Researcher: The starting design is a 94-residue minibinder against a bacterial SCP2 sterol-binding domain-containing protein.

Starting design: MSLLELVREFRRVLREAIRSNAPVEDIRRALRRYIRRFERYVREEEGASDEHRRIAQLVADGAKIVLGEEDDSDFRMRVVMLAMALTFVVARLE

Target: MTRASAWGPASPSDRPRQGDDMADEPMTVAEVFEMMPRRFNGEAATGIDATYQFELTGEGGGTYHVTVGDGSCAVGQGPTDNANITITMQASDYLDMINGRLNPQMAFMAGKLKIKGDMNLALKMQQLFPST

In silico complex, binder last:
């Protein structure tokens, strides 16, 4: 399905972004994490019971934790004591990565994607949270 | 040697080390050797494009990040991630 560009509308209104028109508007970090359970690949999560912490630095960032279990995920805001793995990136780099403008392996090599904790969970991350 | 050939060689060395479960010290020595080779390419390869010099430095810097991991188990996993990243570098140079 082709998402038509909404960037073209001349109206610069604070167009309600309440879930029905995302074609040309870049998602914020907060919106990405709000949508994450709907984009989560539950099939890839079989046998995984773990919590990912995302520390997104810079403008528009924040700390989020994502708990994976029973083929689903739950998102919370803020740090958690239960993280099995912590992913650290600048918010802008993270958005580039999920939007397909920054390859995760290249981000790792460039030091833009920093990983602490269970590295097996890092290798599973791309399968659990596919790029949009 | 072209940058493409150098990256392919580095990837091959890492893949063989992974496959054979090479001693950590051997892998660290290989990383140091290739870091020097990529940085020499950056400094000394006449005719290399600015893009190729940037890519060579990117690979060297990535290898340095992996080399800096002190925990042997984490180090081995980062070597795997580096080898995966080199496949994308090869594709970019082809």
């Amino acid at each position: 399905m082709t998402r038509a560009s909404a960037w073209g509308p001349a109206s610069p209104s604070d167009r309600p972004r309440q879930g029905d028109d995302m074609a040309d508007e870049p998602m914020t970090v907060a919106e990405v994490f709000e949508m994450m359970p709907r984009r989560f690949n539950g099939e890839a999560a079989t046998g995984i019971d773990a919590t990912y912490q995302f520390e997104l630095t810079g403008e528009g960032g924040g700390t989020y934790h994502v708990t994976v279990g029973d083929g689903s995920c739950a998102v919370g805001q803020g740090p958690t004591d239960n993280a099995n793995i912590t992913i650290t990136m600048q918010a802008s780099d993270y958005l580039d990565m999920i939007n397909g403008r920054l390859n995760p392996q290249m981000a790792f090599m460039a030091g833009k994607l920093k990983i602490k904790g269970d590295m097996n969970l890092a290798l599973k991350m791309q399968q659990l949270f596919p790029s949009t | 040697m072209s940058l493409l050939e150098l990256v392919r060689e580095f990837r091959r060395v890492l893949r063989e080390a992974i496959r054979s479960n090479a001693p950590v010290e051997d892998i660290r020595r290989a990383l140091r050797r290739y870091i020097r080779r990529f940085e020499r390419y950056v400094r000394e390869e006449e005719g290399a494009s600015d893009e190729h010099r940037r890519i060579a430095q990117l690979v060297a810097d990535g290898a340095k990040i992996v080399l800096g991991e002190e925990d042997d188990s984490d180090f081995r996993m980062r070597v795997v991630m580096l080898a995966m990243a080199l496949t994308f570098v090869v594709a970019r140079l082809e």

How does the binder sit?

Modeller: Its fourth helix supplies most of the interface, with help from the third. They cover a largely hydrophobic target patch that includes M106, F108, M109, I115, M119 and L123. These structures and all effects on binding are a prediction model's estimates, presumably sensible but not measured.

Researcher: What does the replacement of L to I at position 86 do?

Modeller: L86, on the binder's fourth helix, only grazes target M109. The variant ties in silico with the starting design, which remains the reference, meaning the best design so far. Isoleucine grazes M109 too, so moving the side chain's branch seems to matter little.

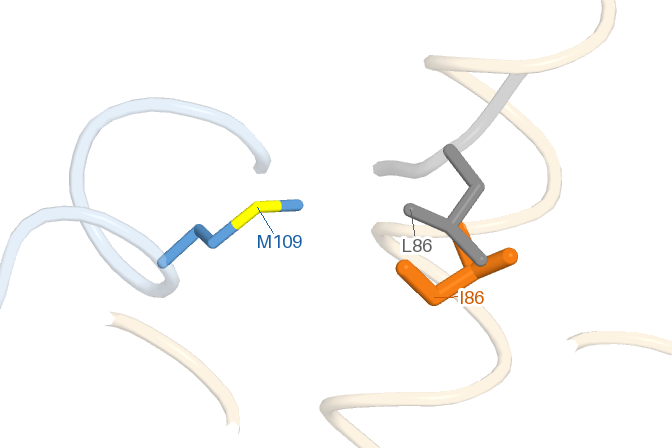
L to I at position 86 beside target M109, with the old side chain gray, the new one orange and target residues blue. Each close-up shows one of several predicted models, with close polar atoms joined by dashes; the discussion ignores those that don't recur across predictions.

Researcher: And L to W at position 86, at that same light contact with target M109?

Modeller: It underperforms the reference in silico. No reliable bound arrangement emerges, so there are no new contacts to read. Since leucine and isoleucine both fit, the indole ring may be too bulky.

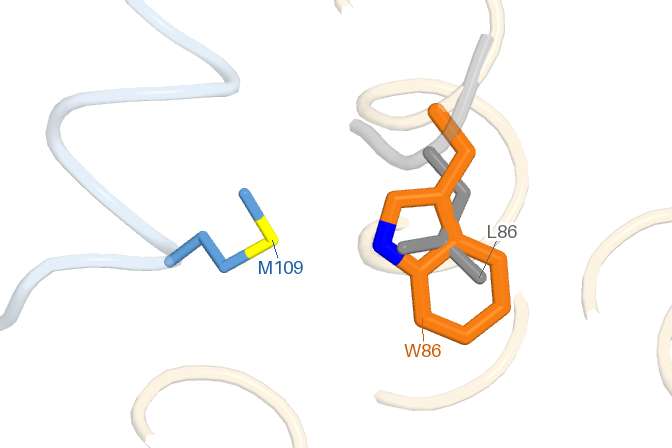
L to W at position 86, with target M109.

Researcher: What about A to G at position 85?

Modeller: A85, on the fourth helix, rests against target Q105 and M109. In silico, glycine underperforms in this round. The binder's placement becomes uncertain. Losing the methyl group removes some packing and loosens the backbone, which this version of the interface may be unable to absorb.

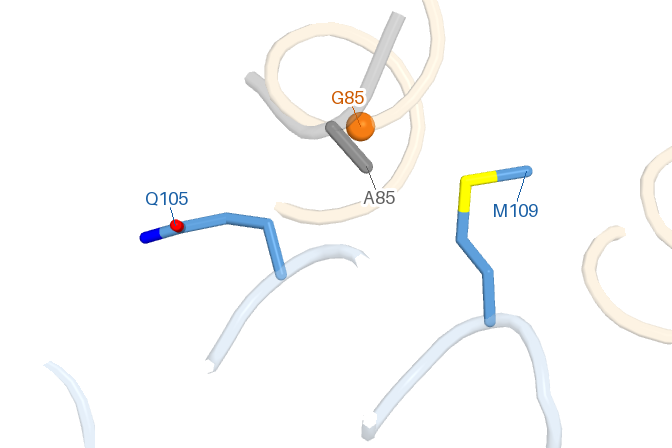
A to G at position 85, with target Q105 and M109.

Researcher: On the third helix, how does L to Y at position 58 fare?

Modeller: L58 lies against target M109 and A110. The replacement underperforms the reference in silico. The complex cannot be modelled with confidence, so it is only a guess that the long, rigid aromatic side chain fits poorly against the target's helix.

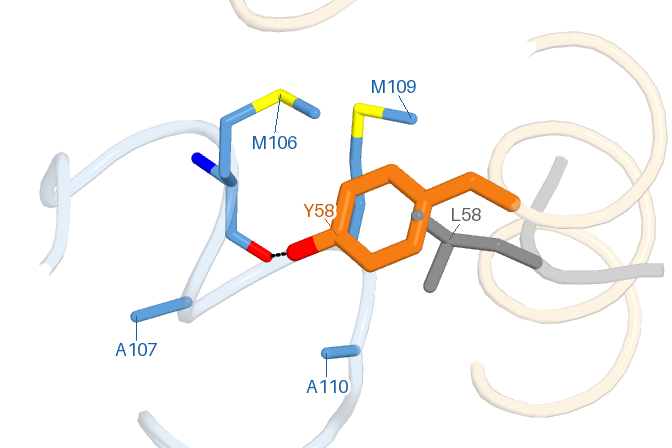
L to Y at position 58, with target M106, A107, M109 and A110.

Researcher: What happens with R to K at position 78?

Modeller: R78, on the fourth helix, contacts target F108 and M119 and hydrogen-bonds to the backbone of I115. Lysine outperforms it in silico by a wide margin, and this variant becomes the reference. K78 keeps both packing partners without the hydrogen bond in this model, while binder M81 loses target L123. The contacts don't explain the gain, though a slimmer side chain with the same charge may settle more easily here.

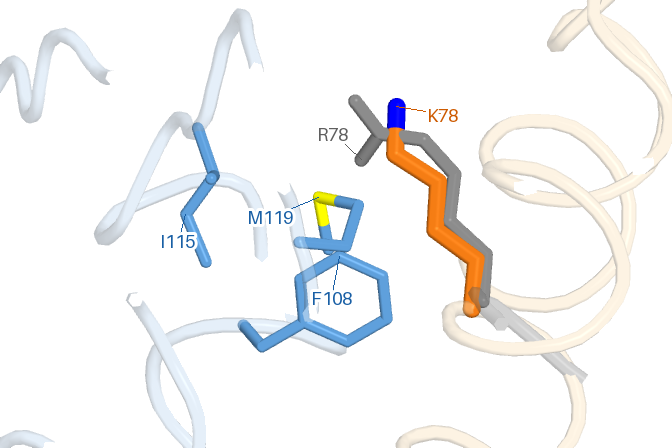
R to K at position 78, with target F108, I115 and M119.

Researcher: With K78 in place, what does A to S at position 85 do?

Modeller: Alanine's methyl group meets target Q105 and M109. Serine underperforms in silico, so alanine stays. S85 touches the same pair, but its hydroxyl may be costly to bury beside a methionine, and serine generally favors a helix less.

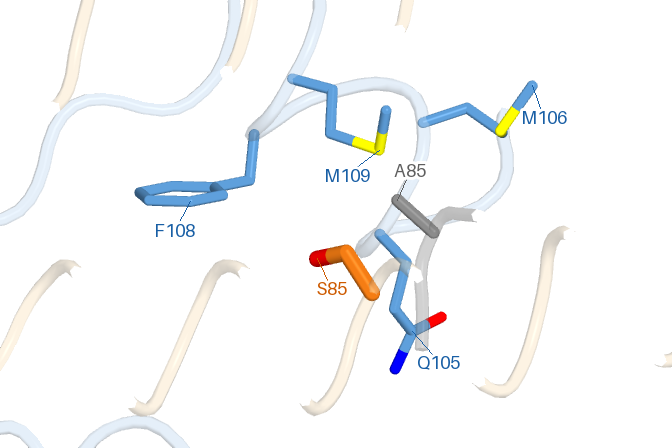
A to S at position 85, with target Q105, M106, F108 and M109.

Researcher: How about D to N at position 74?

Modeller: D74, early in the fourth helix, leans on target M119. This variant far outperforms the reference in silico and takes its place. N74 keeps that contact and hydrogen-bonds to the target backbone at G117 and M119. Elsewhere, binder V59 gains target M109, binder M81 regains target L123, and binder F88 loses target Q105. The neutral amide probably suits this site because it can donate hydrogen bonds as well as accept them, which a charged aspartate cannot.

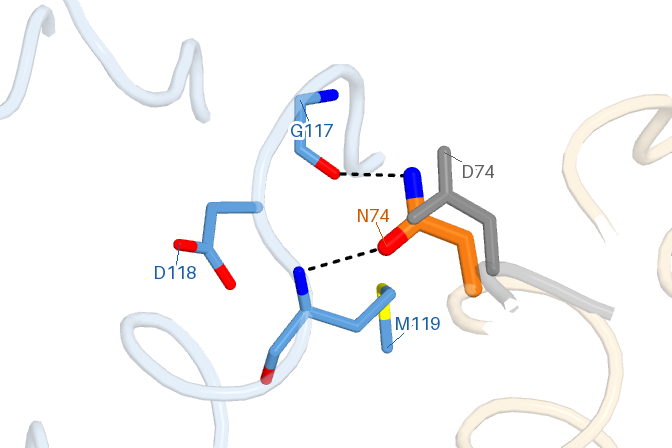
D to N at position 74, with target G117, D118 and M119.

Researcher: Building on N74 and K78, what comes of M to W at position 77?

Modeller: M77, on the fourth helix, touches target M119, N120 and L123. The result is level in silico, and the reference stands. Tryptophan keeps those partners and adds a hydrogen bond to N120, but binder M81 loses target I115 and L123. The gain and losses may cancel.

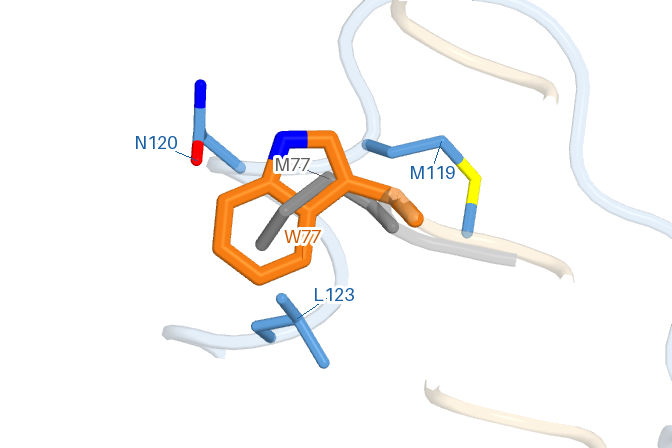
M to W at position 77, with target M119, N120 and L123.

Researcher: And L to M at position 58?

Modeller: Leucine there meets target M109 and A110. Methionine performs about equally in silico and is not kept. It holds both contacts and also reaches target M106. Its flexible chain probably adapts where tyrosine's ring cannot, but the extra reach brings no predicted advantage.

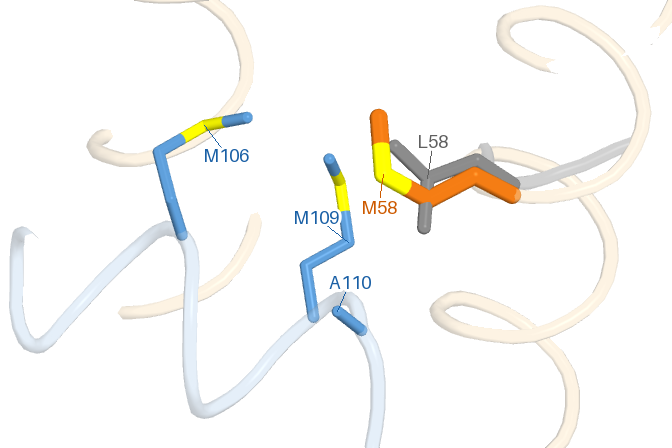
L to M at position 58, with target M106, M109 and A110.

Researcher: What does M to L at position 81 change?

Modeller: In the reference, M81 extends from the fourth helix to target F108, I115, M119 and L123. The round is a draw in silico, so methionine remains. Leucine touches just F108 and L123, suggesting that hydrophobic contact with those residues is enough.

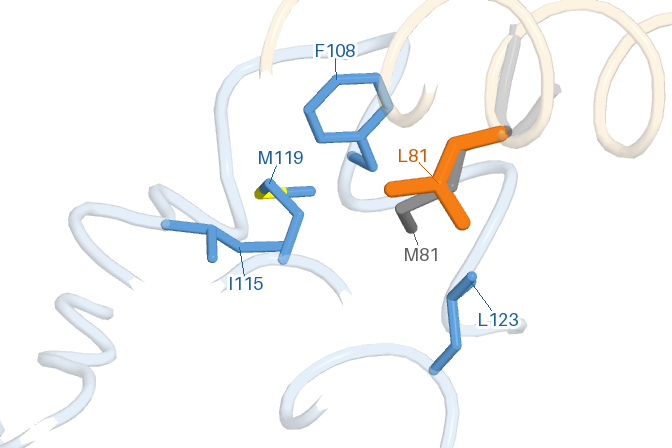
M to L at position 81, with target F108, I115, M119 and L123.

Researcher: How does F to K at position 88 compare?

Modeller: F88, late in the fourth helix, lies against target N103 and M106. Lysine matches it in silico and is not adopted. It meets the same residues, perhaps using its hydrocarbon stem while the charged tip stays in water.

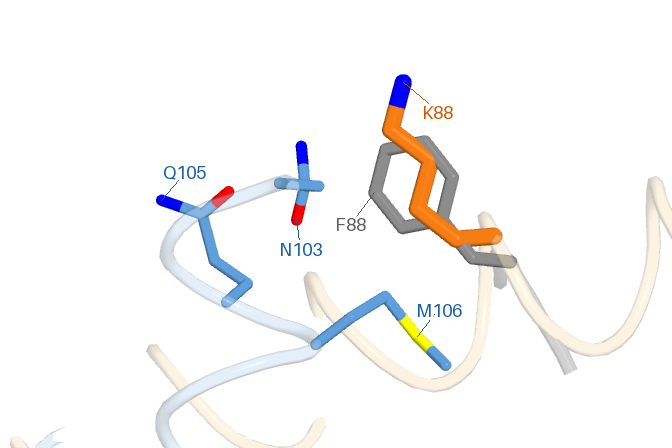
F to K at position 88, with target N103, Q105 and M106.

Researcher: What about M to G at position 77?

Modeller: The methionine contacts target M119, N120 and L123. Glycine outperforms it in silico and joins N74 and K78 in the reference. G77 only brushes M119 and L123, so added contact there cannot be the reason. Removing the side chain might let neighboring residues seat better, although tryptophan's tie argues against simple crowding.

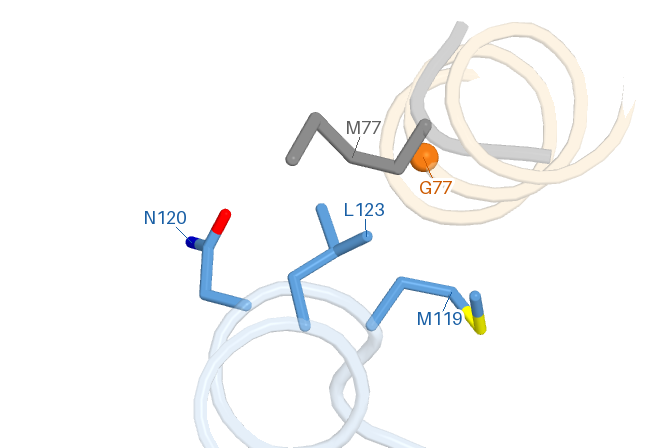
M to G at position 77, with target M119, N120 and L123.

Researcher: On this reference, what does A to G at position 85 do?

Modeller: A85 still sits against target Q105 and M109. This time glycine holds even in silico, and alanine is retained. G85 makes only faint contact with target Q105, M106 and M109. The replacements accumulated since the start may let the interface tolerate a loss that it earlier could not.

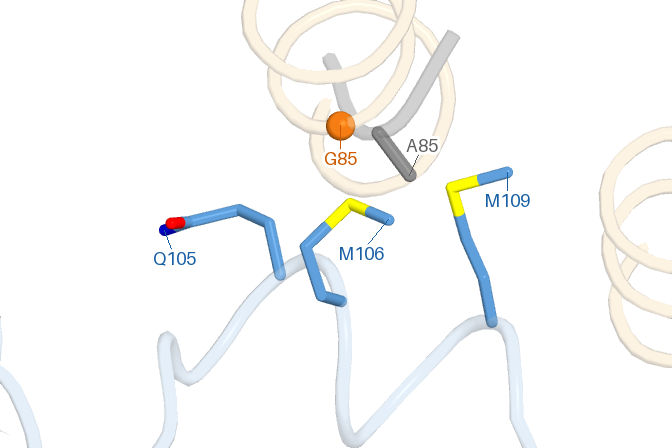
A to G at position 85, with target Q105, M106 and M109.

Researcher: And V to I at position 80?

Modeller: V80, on the fourth helix, touches target L123. There is no appreciable change in silico, so valine stays. Isoleucine also meets only L123, and its extra carbon apparently finds nothing useful to fill.

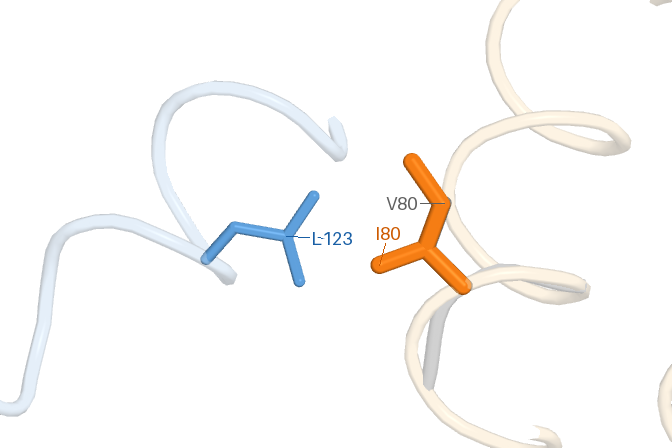
V to I at position 80, with target L123.

Researcher: What follows from L to V at position 58?

Modeller: L58 spans target M109 and A110. The variant is on a par with the reference in silico and is not carried forward. The shorter valine keeps only A110. Other binder residues also cover M109, which may make that contact dispensable.

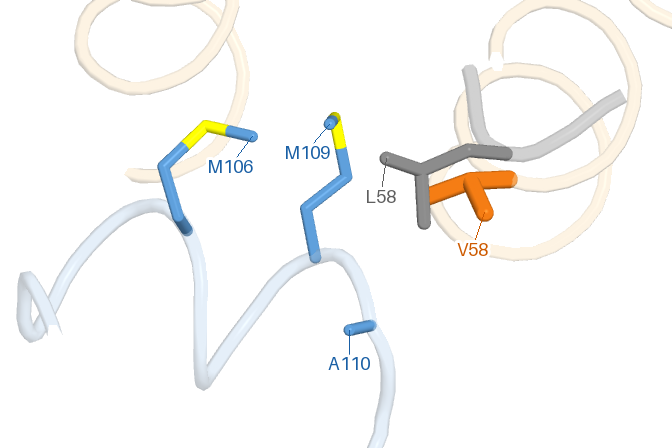
L to V at position 58, with target M106, M109 and A110.

Researcher: How does F to Y at position 88 fare?

Modeller: The phenyl ring rests on target N103 and M106. Tyrosine neither outperforms nor underperforms it in silico, leaving the reference unchanged. It keeps both contacts and adds a hydrogen bond to N103, which may merely replace one made with water.

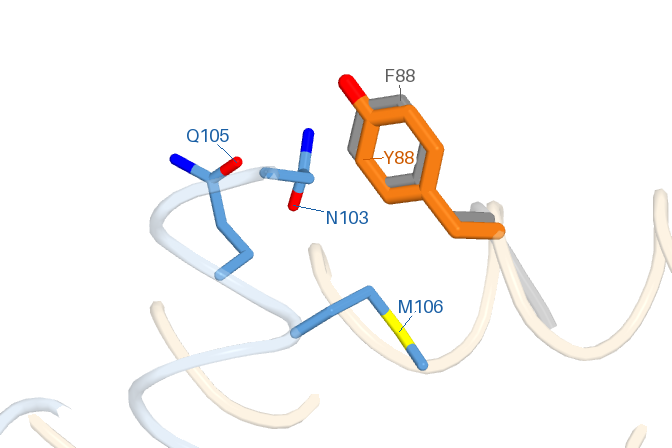
F to Y at position 88, with target N103, Q105 and M106.

Researcher: Which design comes out best overall?

Modeller: The one combining D to N at position 74, M to G at position 77 and R to K at position 78. It far outperforms the start in silico, with a confidently predicted interface. In this model K78 does hydrogen-bond to the backbone of target I115.

Its sequence: MSLLELVREFRRVLREAIRSNAPVEDIRRALRRYIRRFERYVREEEGASDEHRRIAQLVADGAKIVLGEEDDSNFRGKVVMLAMALTFVVARLE

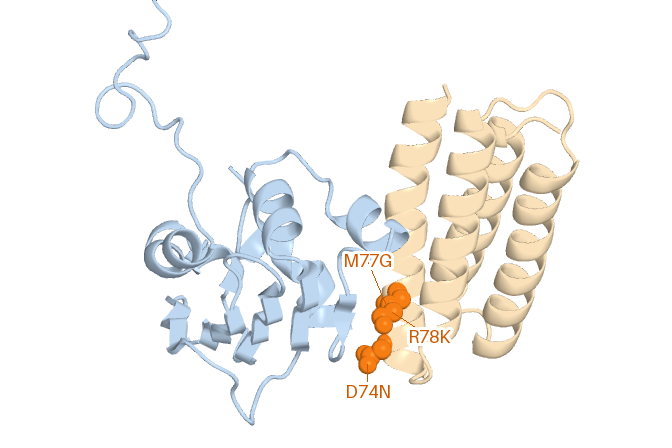
The whole final complex, with the target pale blue, the binder pale orange and side chains that differ from the start as orange spheres.

Researcher: So what does this target want from a binder?

Modeller: The predictions favor a hydrophobic face with polar contacts to the target backbone beside it. Binder I65, V66 and M81 cover target F108; binder L58, V59, L82 and A85 cover target M109; binder V80 and M81 meet target L123; and binder F88 and V89 meet target M106.

The largest predicted gains come from asparagine over aspartate at binder position 74, bonding to the backbone of target G117 and M119, and from lysine over arginine at 78, lying against target F108 and M119. Glycine is favored over methionine at 77, for unclear reasons. Position 58 accepts leucine, methionine or valine, 80 and 81 tolerate similar hydrophobic replacements, and 88 takes phenylalanine, tyrosine or lysine.

The predictions argue against tyrosine at 58 and tryptophan at 86, at least in the starting design. Alanine is the safest choice at 85, where serine is disfavored and tolerance of glycine depends on the rest of the binder. An extra contact or hydrogen bond does not by itself ensure better predicted binding.